Editing a nanobody against a ToxB-like fungal protein

The target was the ToxB-like N-terminal ascomycota domain-containing protein from the Colletotrichum gloeosporioides species complex.

Target sequence: MRATLLVILTTCFAGVTIAQQTACQIELLNINQEVVDSVCIPCDSTRAMRDATAPHGAVNYQVHVDSNCGVGLDRGNLVNGATFRSAGPCTP

Starting nanobody, numbered sequentially along the chain: QVQLVESGGGLVRTGGSLRLSCAASGSLSSIDSRKWYRQAPGLQREWIATISSSGSIRYASSVEGRFTGSRENEETVYLYLNNLEPEDTAVYYCEVEDVETGEFYWGQGTQVTVSS

Predicted complex (target, then binder):
Amino acid sequence: MRATLLVILTTCFAGVTIAQQTACQIELLNINQEVVDSVCIPCDSTRAMRDATAPHGAVNYQVHVDSNCGVGLDRGNLVNGATFRSAGPCTP
Amino acid sequence: QVQLVESGGGLVRTGGSLRLSCAASGSLSSIDSRKWYRQAPGLQREWIATISSSGSIRYASSVEGRFTGSRENEETVYLYLNNLEPEDTAVYYCEVEDVETGEFYWGQGTQVTVSS
């Protein structure tokens, strides 16, 4: 039984009930604010995300999500005006 | 190594429907999400949908409400294309990432042609 009345620990386990956040839905947006990729990334994990709309060929990112759905790149920097946005919890 | 084979494309009239299939084989233990992309002649490749290993799905806004993805098992996913429009004409590709190496794999693609 993982459910409690209210459990506020870490963001991956923080929450009101059982459906603790173990993964975060991440969207990659291009300079035109179009969503060009979306991946469910487990907390404290890395997944590739790809901007296929980049002007000089597709750009791949190694995207890490921490326990707060904070987004970082394992290497490199955002280019071409791209941004990340968290779209809430998900089931990988 | 993972091999992907897309199938199910064809010629349909505007308003028609198709079911695309993506079959994966090889070393599947290191793959996670399955993605659909499409590319029309002279255009950039466009992300369409991501299907997680659990079967949950996210769609590009251009197709949401008309396209539906599903996962049959770890090998096979589908993309149901409904209310097709000429603008949906493209080669549709299935893609995976090997999460251990960061490498992408995709198949040969399947042609979808929507006539007016």
């Amino acid at each position: 039984m993982r459910a409690t009345l209210l459990v506020i620990l870490t963001t991956c386990f923080a929450g009101v009930t059982i459906a603790q956040q173990t993964a975060c839905q991440i969207e990659l947006l291009n300079i035109n604010q179009e969503v060009v990729d979306s991946v469910c990334i487990p907390c404290d994990s890395t997944r590739a995300m790809r901007d296929a709309t980049a002007p000089h060929g597709a750009v791949n990112y190694q995207v890490h999500v921490d326990s707060n759905c904070g987004v970082g790149l394992d290497r490199g920097n955002l280019v071409n005006g791209a941004t990340f946005r968290s779209a809430g919890p998900c089931t990988p | 190594q993972v091999q992907l084979v897309e199938s199910g494309g064809g010629l349909v009239r505007t308003g028609g429907s198709l079911r695309l299939s993506c079959a994966a084989s090889g070393s599947l233990s290191s793959i996670d999400s399955r993605k659909w992309y499409r590319q029309a002649p002279g255009l950039q490749r466009e992300w369409i949908a991501t299907i997680s290993s659990s079967g949950s799905i996210r769609y590009a806004s251009s197709v949401e409400g008309r396209f539906t993805g599903s996962r049959e098992n770890e090998e096979t996913v589908y993309l149901y294309l409904n209310n097709l429009e000429p603008e949906d004409t493209a080669v549709y590709y299935c893609e995976v990432e090997d999460v251990e190496t960061g490498e992408f794999y995709w198949g040969q693609g399947t042609q979808v042609t929507v006539s007016s």

All structures and binding outcomes described here were predicted by computation, and none was measured.

Round 1 made the edit S53M in the binder's CDR2, after which the binder was predicted to bind more tightly than the starting design. Serine had only grazed the target's P92, and the longer, nonpolar methionine did no more. The new contacts appeared elsewhere: the binder's D32 now packed against the target's R47, with which it already formed a salt bridge, and the binder's S54 packed against the target's T91. Any benefit therefore seemed indirect, perhaps a small shift in how the loops settled. The S53M design became the template, the best design so far and the basis for further edits.

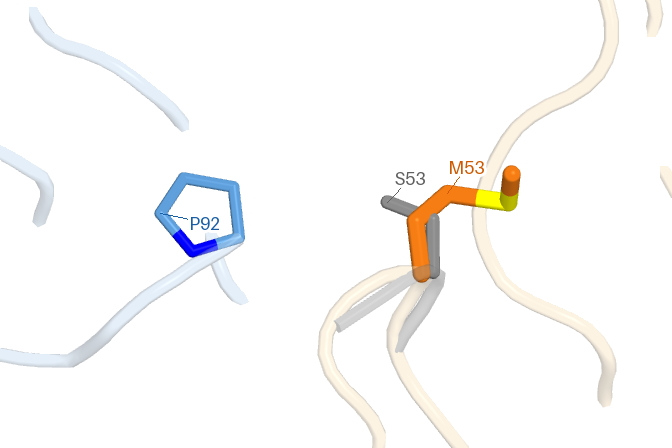
The S53M edit beside the target's P92, with the old side chain in gray, the new one in orange and the target in blue. The close-ups each come from a single predicted structure, whose polar contacts are dashed; a bond that most other predictions lack is treated as absent in the text.

Round 2 combined D32N in CDR1 with R58S in CDR2, which made for a far worse binder in the prediction. Asparagine is close to aspartate in size but has no charge, and N32 lost both the salt bridge and the packing with the target's R47, keeping only a glancing contact. At binder position 58, arginine's packing against the target's Q25 gave way to a hydrogen bond from serine to the target's S38. The broken salt bridge was the likelier cause, although this round could not separate the edits. Neither was kept.

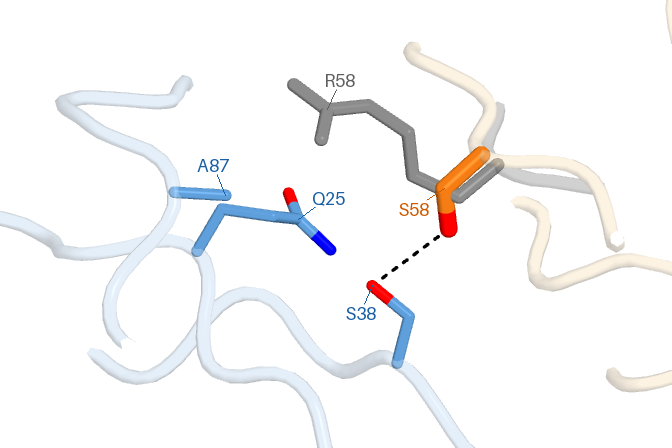
The R58S edit, with the target's Q25, S38 and A87.

In round 3, with S33P and K35N installed in CDR1, the binder was expected to prove far inferior to the template. No reliable bound arrangement emerged, so only the old contacts could be examined. The binder's S33 had lightly brushed the target's V39, while its K35 had packed against the target's D37 and formed a salt bridge with it. A short, neutral asparagine could not supply that charge pairing, and proline may also have distorted the loop by restricting its backbone. Either could have accounted for the result, and the template stayed as it was.

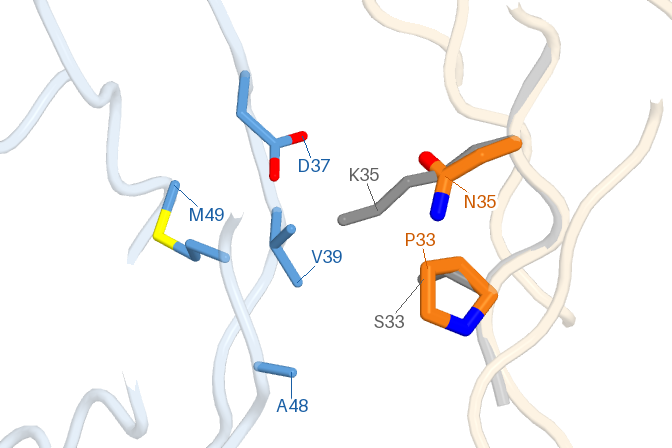
The K35N and S33P edits laid onto the template's pose, with the target's D37, V39, A48 and M49.

Round 4 brought together M53S and R58Y in CDR2 and V99I in CDR3. After these edits, the binder was predicted to bind much more loosely, and it could not be placed on the target with confidence. In the template, M53 had grazed the target's P92, R58 had rested against its Q25, and V99 against its R47. M53S merely restored the starting residue, and V99I added a single methylene group. Suspicion thus fell mainly on the rigid tyrosine ring, which may not have fitted where a flexible arginine had, though it was not tested alone. The edits were discarded.

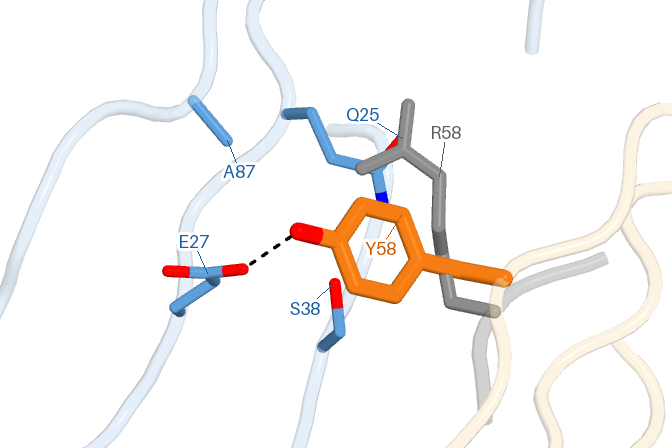
The R58Y edit, with the target's Q25, E27, S38 and A87.

Round 5 joined R58K in CDR2 to E97W and V99I in CDR3, and the set made for a better predicted binder. K58 kept the packing against the target's Q25 and extended it to S38. The binder's E97 had packed against the target's A48 and hydrogen-bonded to its backbone; tryptophan gave up that bond but lay against both A48 and R47. I99 packed against the same arginine, as valine had. A broad aromatic ring is a good partner for arginine's long chain and flat, charged tip, so W97 was a plausible contributor, but no edit could be credited individually. All three entered the template.

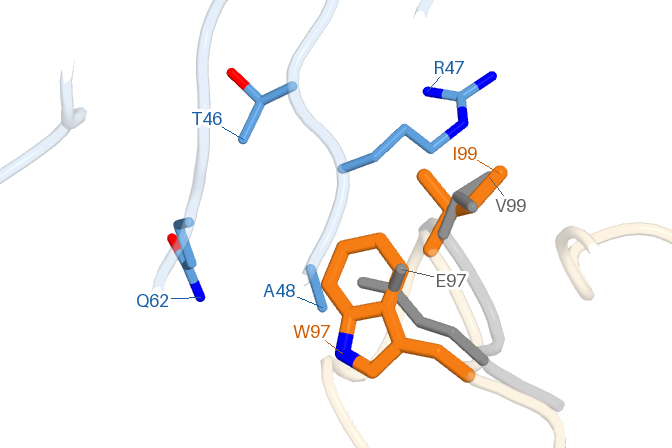
The E97W and V99I edits, with the target's T46, R47, A48 and Q62.

In round 6, with S54T in CDR2 and W97L in CDR3, the binder was expected to be far inferior. T54 kept serine's side-chain hydrogen bonds to the backbone of the target's T91 and P92 and added packing against P92, but the bond between its own backbone and that of P92 disappeared. L97 still reached the target's A48 but no longer covered R47, and the binder's D32 also stopped packing against that arginine. Thinner coverage of R47 offered one explanation, and a CDR2 loop displaced by the branched threonine offered another. Both edits were dropped.

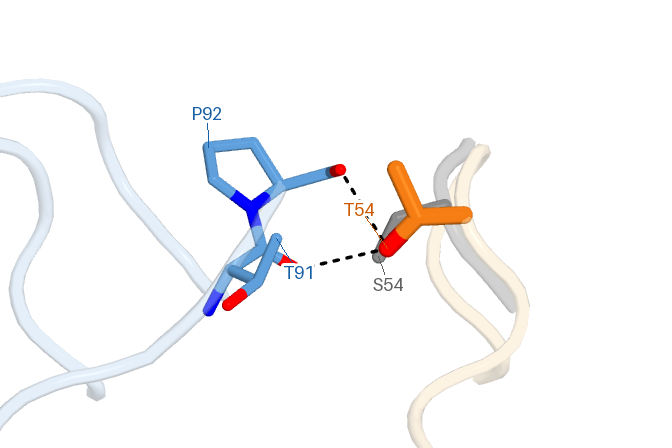
The S54T edit, with the target's T91 and P92.

Round 7 paired S30G in CDR1 with S52A in CDR2, after which the binder was predicted to bind more tightly. Binder position 30 had no persistent contact with the target as either serine or glycine. A52 retained the packing against the target's P92 but, lacking a hydroxyl, lost the hydrogen bond to the backbone of T91. The binder's S54 also lost its side-chain bond to the backbone of P92. These contacts did not explain the gain, though they suggested that the lost bonds were dispensable. Both edits were carried into the template.

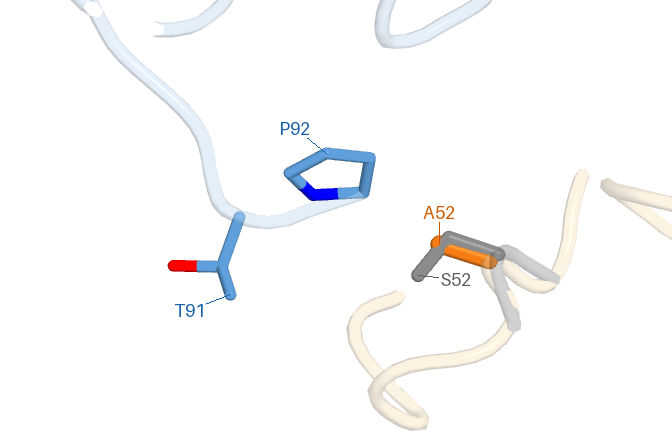
The S52A edit, with the target's T91 and P92.

Round 8 introduced D32S in CDR1 and T50Y in CDR2, making for a much worse binder in the prediction, with no dependable placement on the target. Serine lacked the charge and reach with which D32 had engaged the target's R47. The binder's T50 had sat against the target's S38 and hydrogen-bonded to its backbone, a close approach that probably left little room for tyrosine. With both sites disturbed at once, the blame could not be divided, and the template was retained.

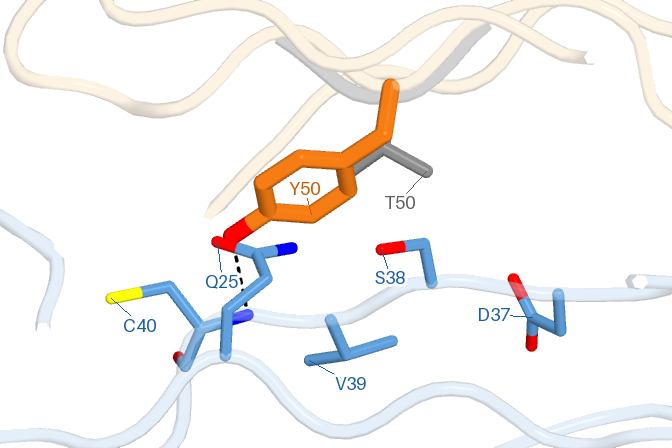
The T50Y edit, with the target's Q25, D37, S38, V39 and C40.

In round 9, with F104W installed in CDR3, the binder was expected to prove about equivalent to the template. Tryptophan packed against the target's A48, R50 and N60, just as phenylalanine had. The site evidently had room for the larger ring, but the added surface found no new partner. The template kept F104.

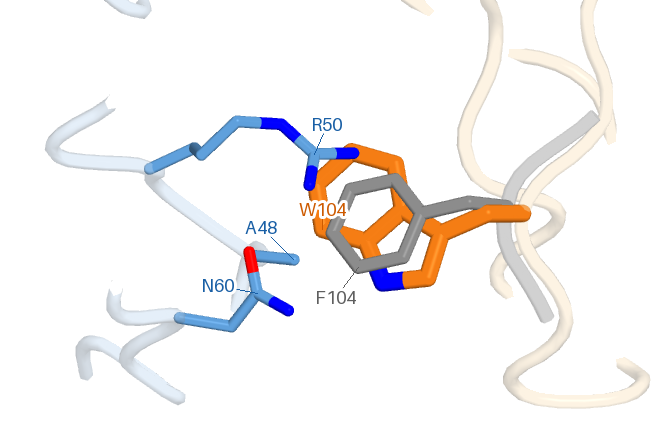
The F104W edit, with the target's A48, R50 and N60.

Round 10 tested T50A in CDR2, after which the binder was predicted to bind far more loosely. Alanine could not make threonine's hydrogen bond to the backbone of the target's S38 and was left scarcely in contact with that residue. Farther away, the binder's framework residue Y37 lost its packing against the target's R50. Because this edit stood alone, it showed that the threonine mattered, probably because its hydroxyl and compact shape held the binder against the target strand. T50 stayed.

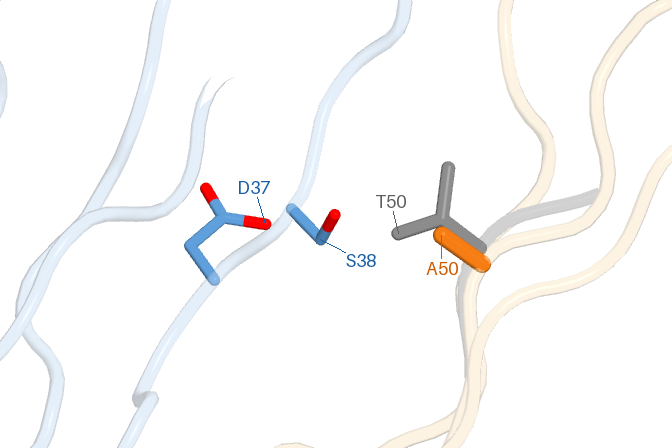
The T50A edit, with the target's D37 and S38.

Round 11 combined S54L in CDR2 with W97F and F104S in CDR3. Together they made for a far worse predicted binder, whose position on the target was uncertain. Leucine had no hydroxyl to replace the bond from S54 to the backbone of the target's T91. Phenylalanine offered a smaller ring than W97 to the target's R47 and A48, and serine removed the ring that had covered its A48, R50 and N60. Any of these changes might have contributed, and none was adopted.

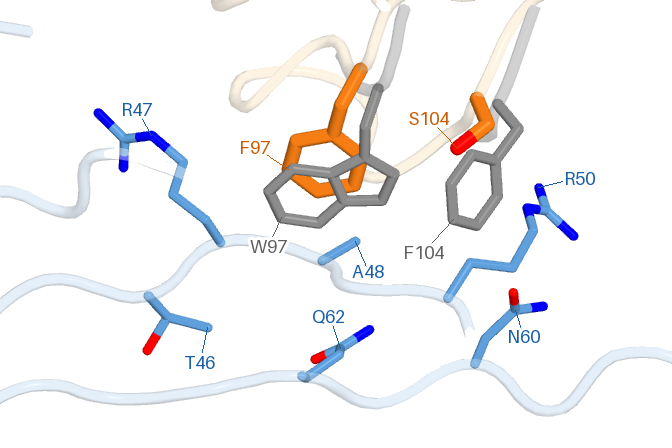
The W97F and F104S edits laid onto the template's pose, with the target's T46, R47, A48, R50, N60 and Q62.

In round 12, with S54D alone installed in CDR2, the binder was expected to prove far inferior, and no trustworthy complex was obtained. In the template, S54 packed against the target's T91, hydrogen-bonded to its backbone, and made a main-chain bond with P92. Aspartate's charged side chain cannot donate a hydrogen bond and would be poorly suited to nearby backbone oxygens. Taken with the threonine and leucine variants, which carried other edits too, this suggested a snug site suited to a small, neutral hydroxyl side chain. The serine was retained.

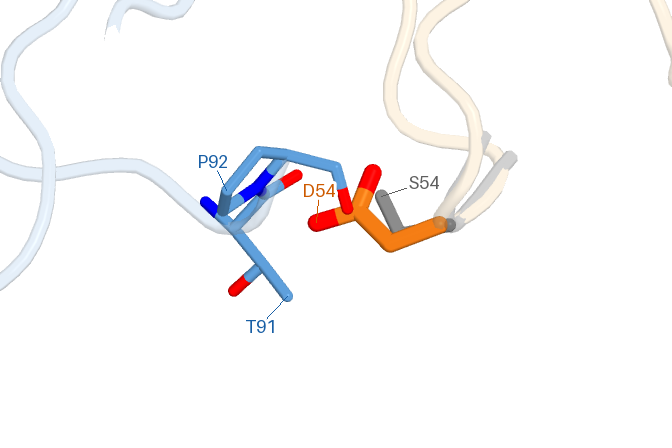
The S54D edit laid onto the template's pose, with the target's T91 and P92.

Round 13 made the CDR2 edit K58D, after which the binder was predicted to bind more loosely. Aspartate packed against the target's S38 and hydrogen-bonded to it, but lost lysine's contact with Q25 and brought a negative charge close to the target's E27. The binder's Y37 also came away from the target's R50. Repulsion between the acidic side chains probably outweighed the new hydrogen bond. The edit was not kept.

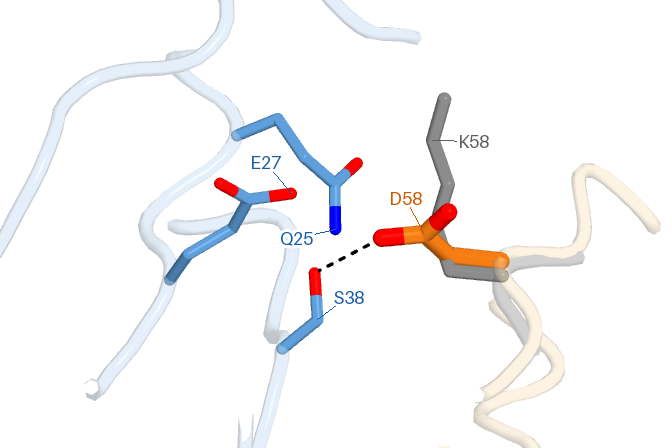
The K58D edit, with the target's Q25, E27 and S38.

Round 14 placed S33D in CDR1, which made for a much worse binder in the prediction. Serine had just brushed the target's V39; aspartate brushed both V39 and R47 but formed no salt bridge with the arginine. The binder's S54 even regained its side-chain bond to the backbone of the target's P92. The contacts did not account for so large a loss, though the cost of tucking an unpaired charge beside a valine may have played a part. The template was unchanged.

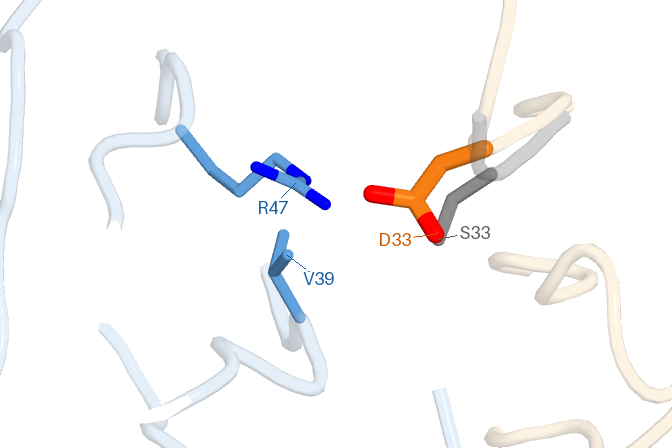
The S33D edit, with the target's V39 and R47.

In round 15, with K58S installed in CDR2, the binder was expected to be roughly equivalent to the template. Serine exchanged lysine's packing against the target's Q25 and S38 for a hydrogen bond to S38. Neither a positive charge nor the Q25 contact therefore seemed essential, which supported repulsion as the trouble with aspartate in round 13. It also pointed to D32N as the harmful edit in round 2, although the template had changed since then. K58 remained in place.

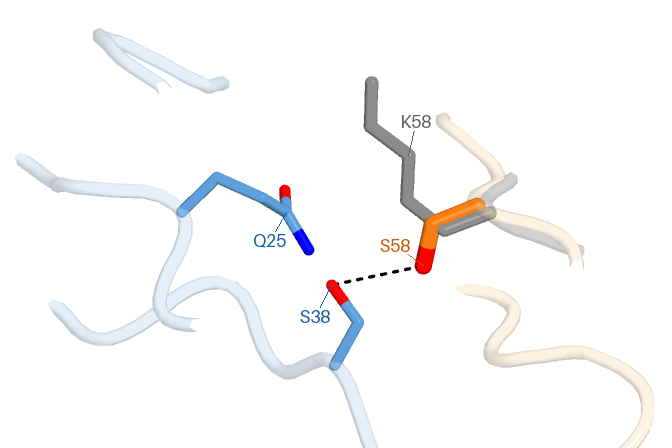
The K58S edit, with the target's Q25 and S38.

Round 16 combined S54D and K58S in CDR2, after which the binder was predicted to bind much more loosely and had no well-defined position on the target. The edits replaced the serine that had bonded to the target's T91 and P92 and the lysine that had lain against its Q25 and S38. Since K58S alone had made little difference and S54D alone had given a similar loss, the aspartate was the probable cause. The pair was set aside.

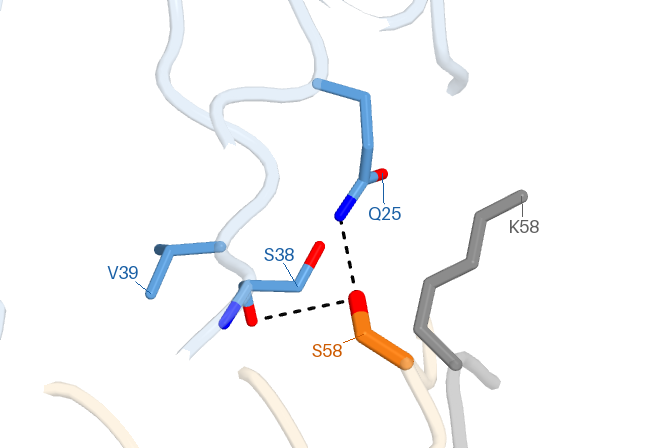
The K58S edit, with the target's Q25, S38 and V39.

Round 17 tested D32L in CDR1, and it made for a far worse predicted binder, again without a reliable bound arrangement. Leucine resembles aspartate in its branching and might have packed against the target's R47, but it could not form the salt bridge. Asparagine and serine had also appeared here in much poorer designs, and this isolated edit strengthened the inference that the negative charge was what counted. D32 was kept.

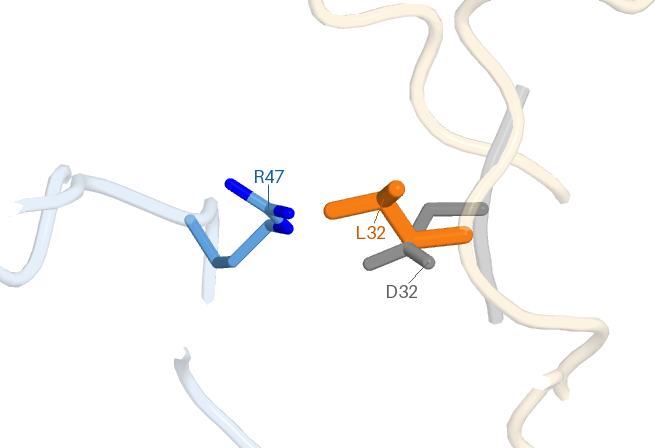
The D32L edit laid onto the template's pose, with the target's R47.

The best design overall was the template established in round 7, carrying S30G, S52A, S53M, R58K, E97W and V99I. It was predicted to bind far better than the starting nanobody, and its interface was modelled with confidence.

Final sequence: QVQLVESGGGLVRTGGSLRLSCAASGSLSGIDSRKWYRQAPGLQREWIATIAMSGSIKYASSVEGRFTGSRENEETVYLYLNNLEPEDTAVYYCEVWDIETGEFYWGQGTQVTVSS

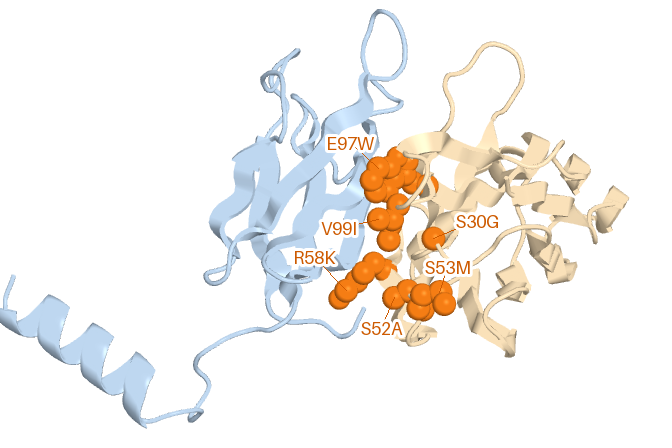
The whole final complex, with the target in pale blue, the binder in pale orange and the side chains that differ from the start as orange spheres.

For this target, the predictions favored a binder that paired the charges on its strands and packed closely around them. The target's R47 was best met by aspartate at binder position 32, with tryptophan at 97 and isoleucine at 99 alongside, although those two were never assessed singly. The target's D37 paired with the binder's K35. Its R50 paired with the binder's E95 and was flanked by Y37, W106 and an aromatic ring at 104, where phenylalanine and tryptophan served about equally. The framework residues W47, lying along the target's V35 to S38, and Q44, bonding to the backbone of its T53 and A54, contributed contacts but were never varied.

Where the binder met the target's backbone, the predictions favored small hydroxyl side chains: threonine at 50 for the target's S38, and serine at 54 for its T91 and P92. Nearby, the best design had alanine at 52 and methionine at 53, and position 58 accepted lysine or serine. The predictions argued against removing the charge at 32, stripping the threonine at 50 down to alanine, or placing aspartate at 33, 54 or 58. With less certainty, because the edits came in groups, they also discouraged tyrosine at 50 or 58, proline at 33, loss of the lysine at 35, larger side chains at 54 and smaller ones at 97 or 104.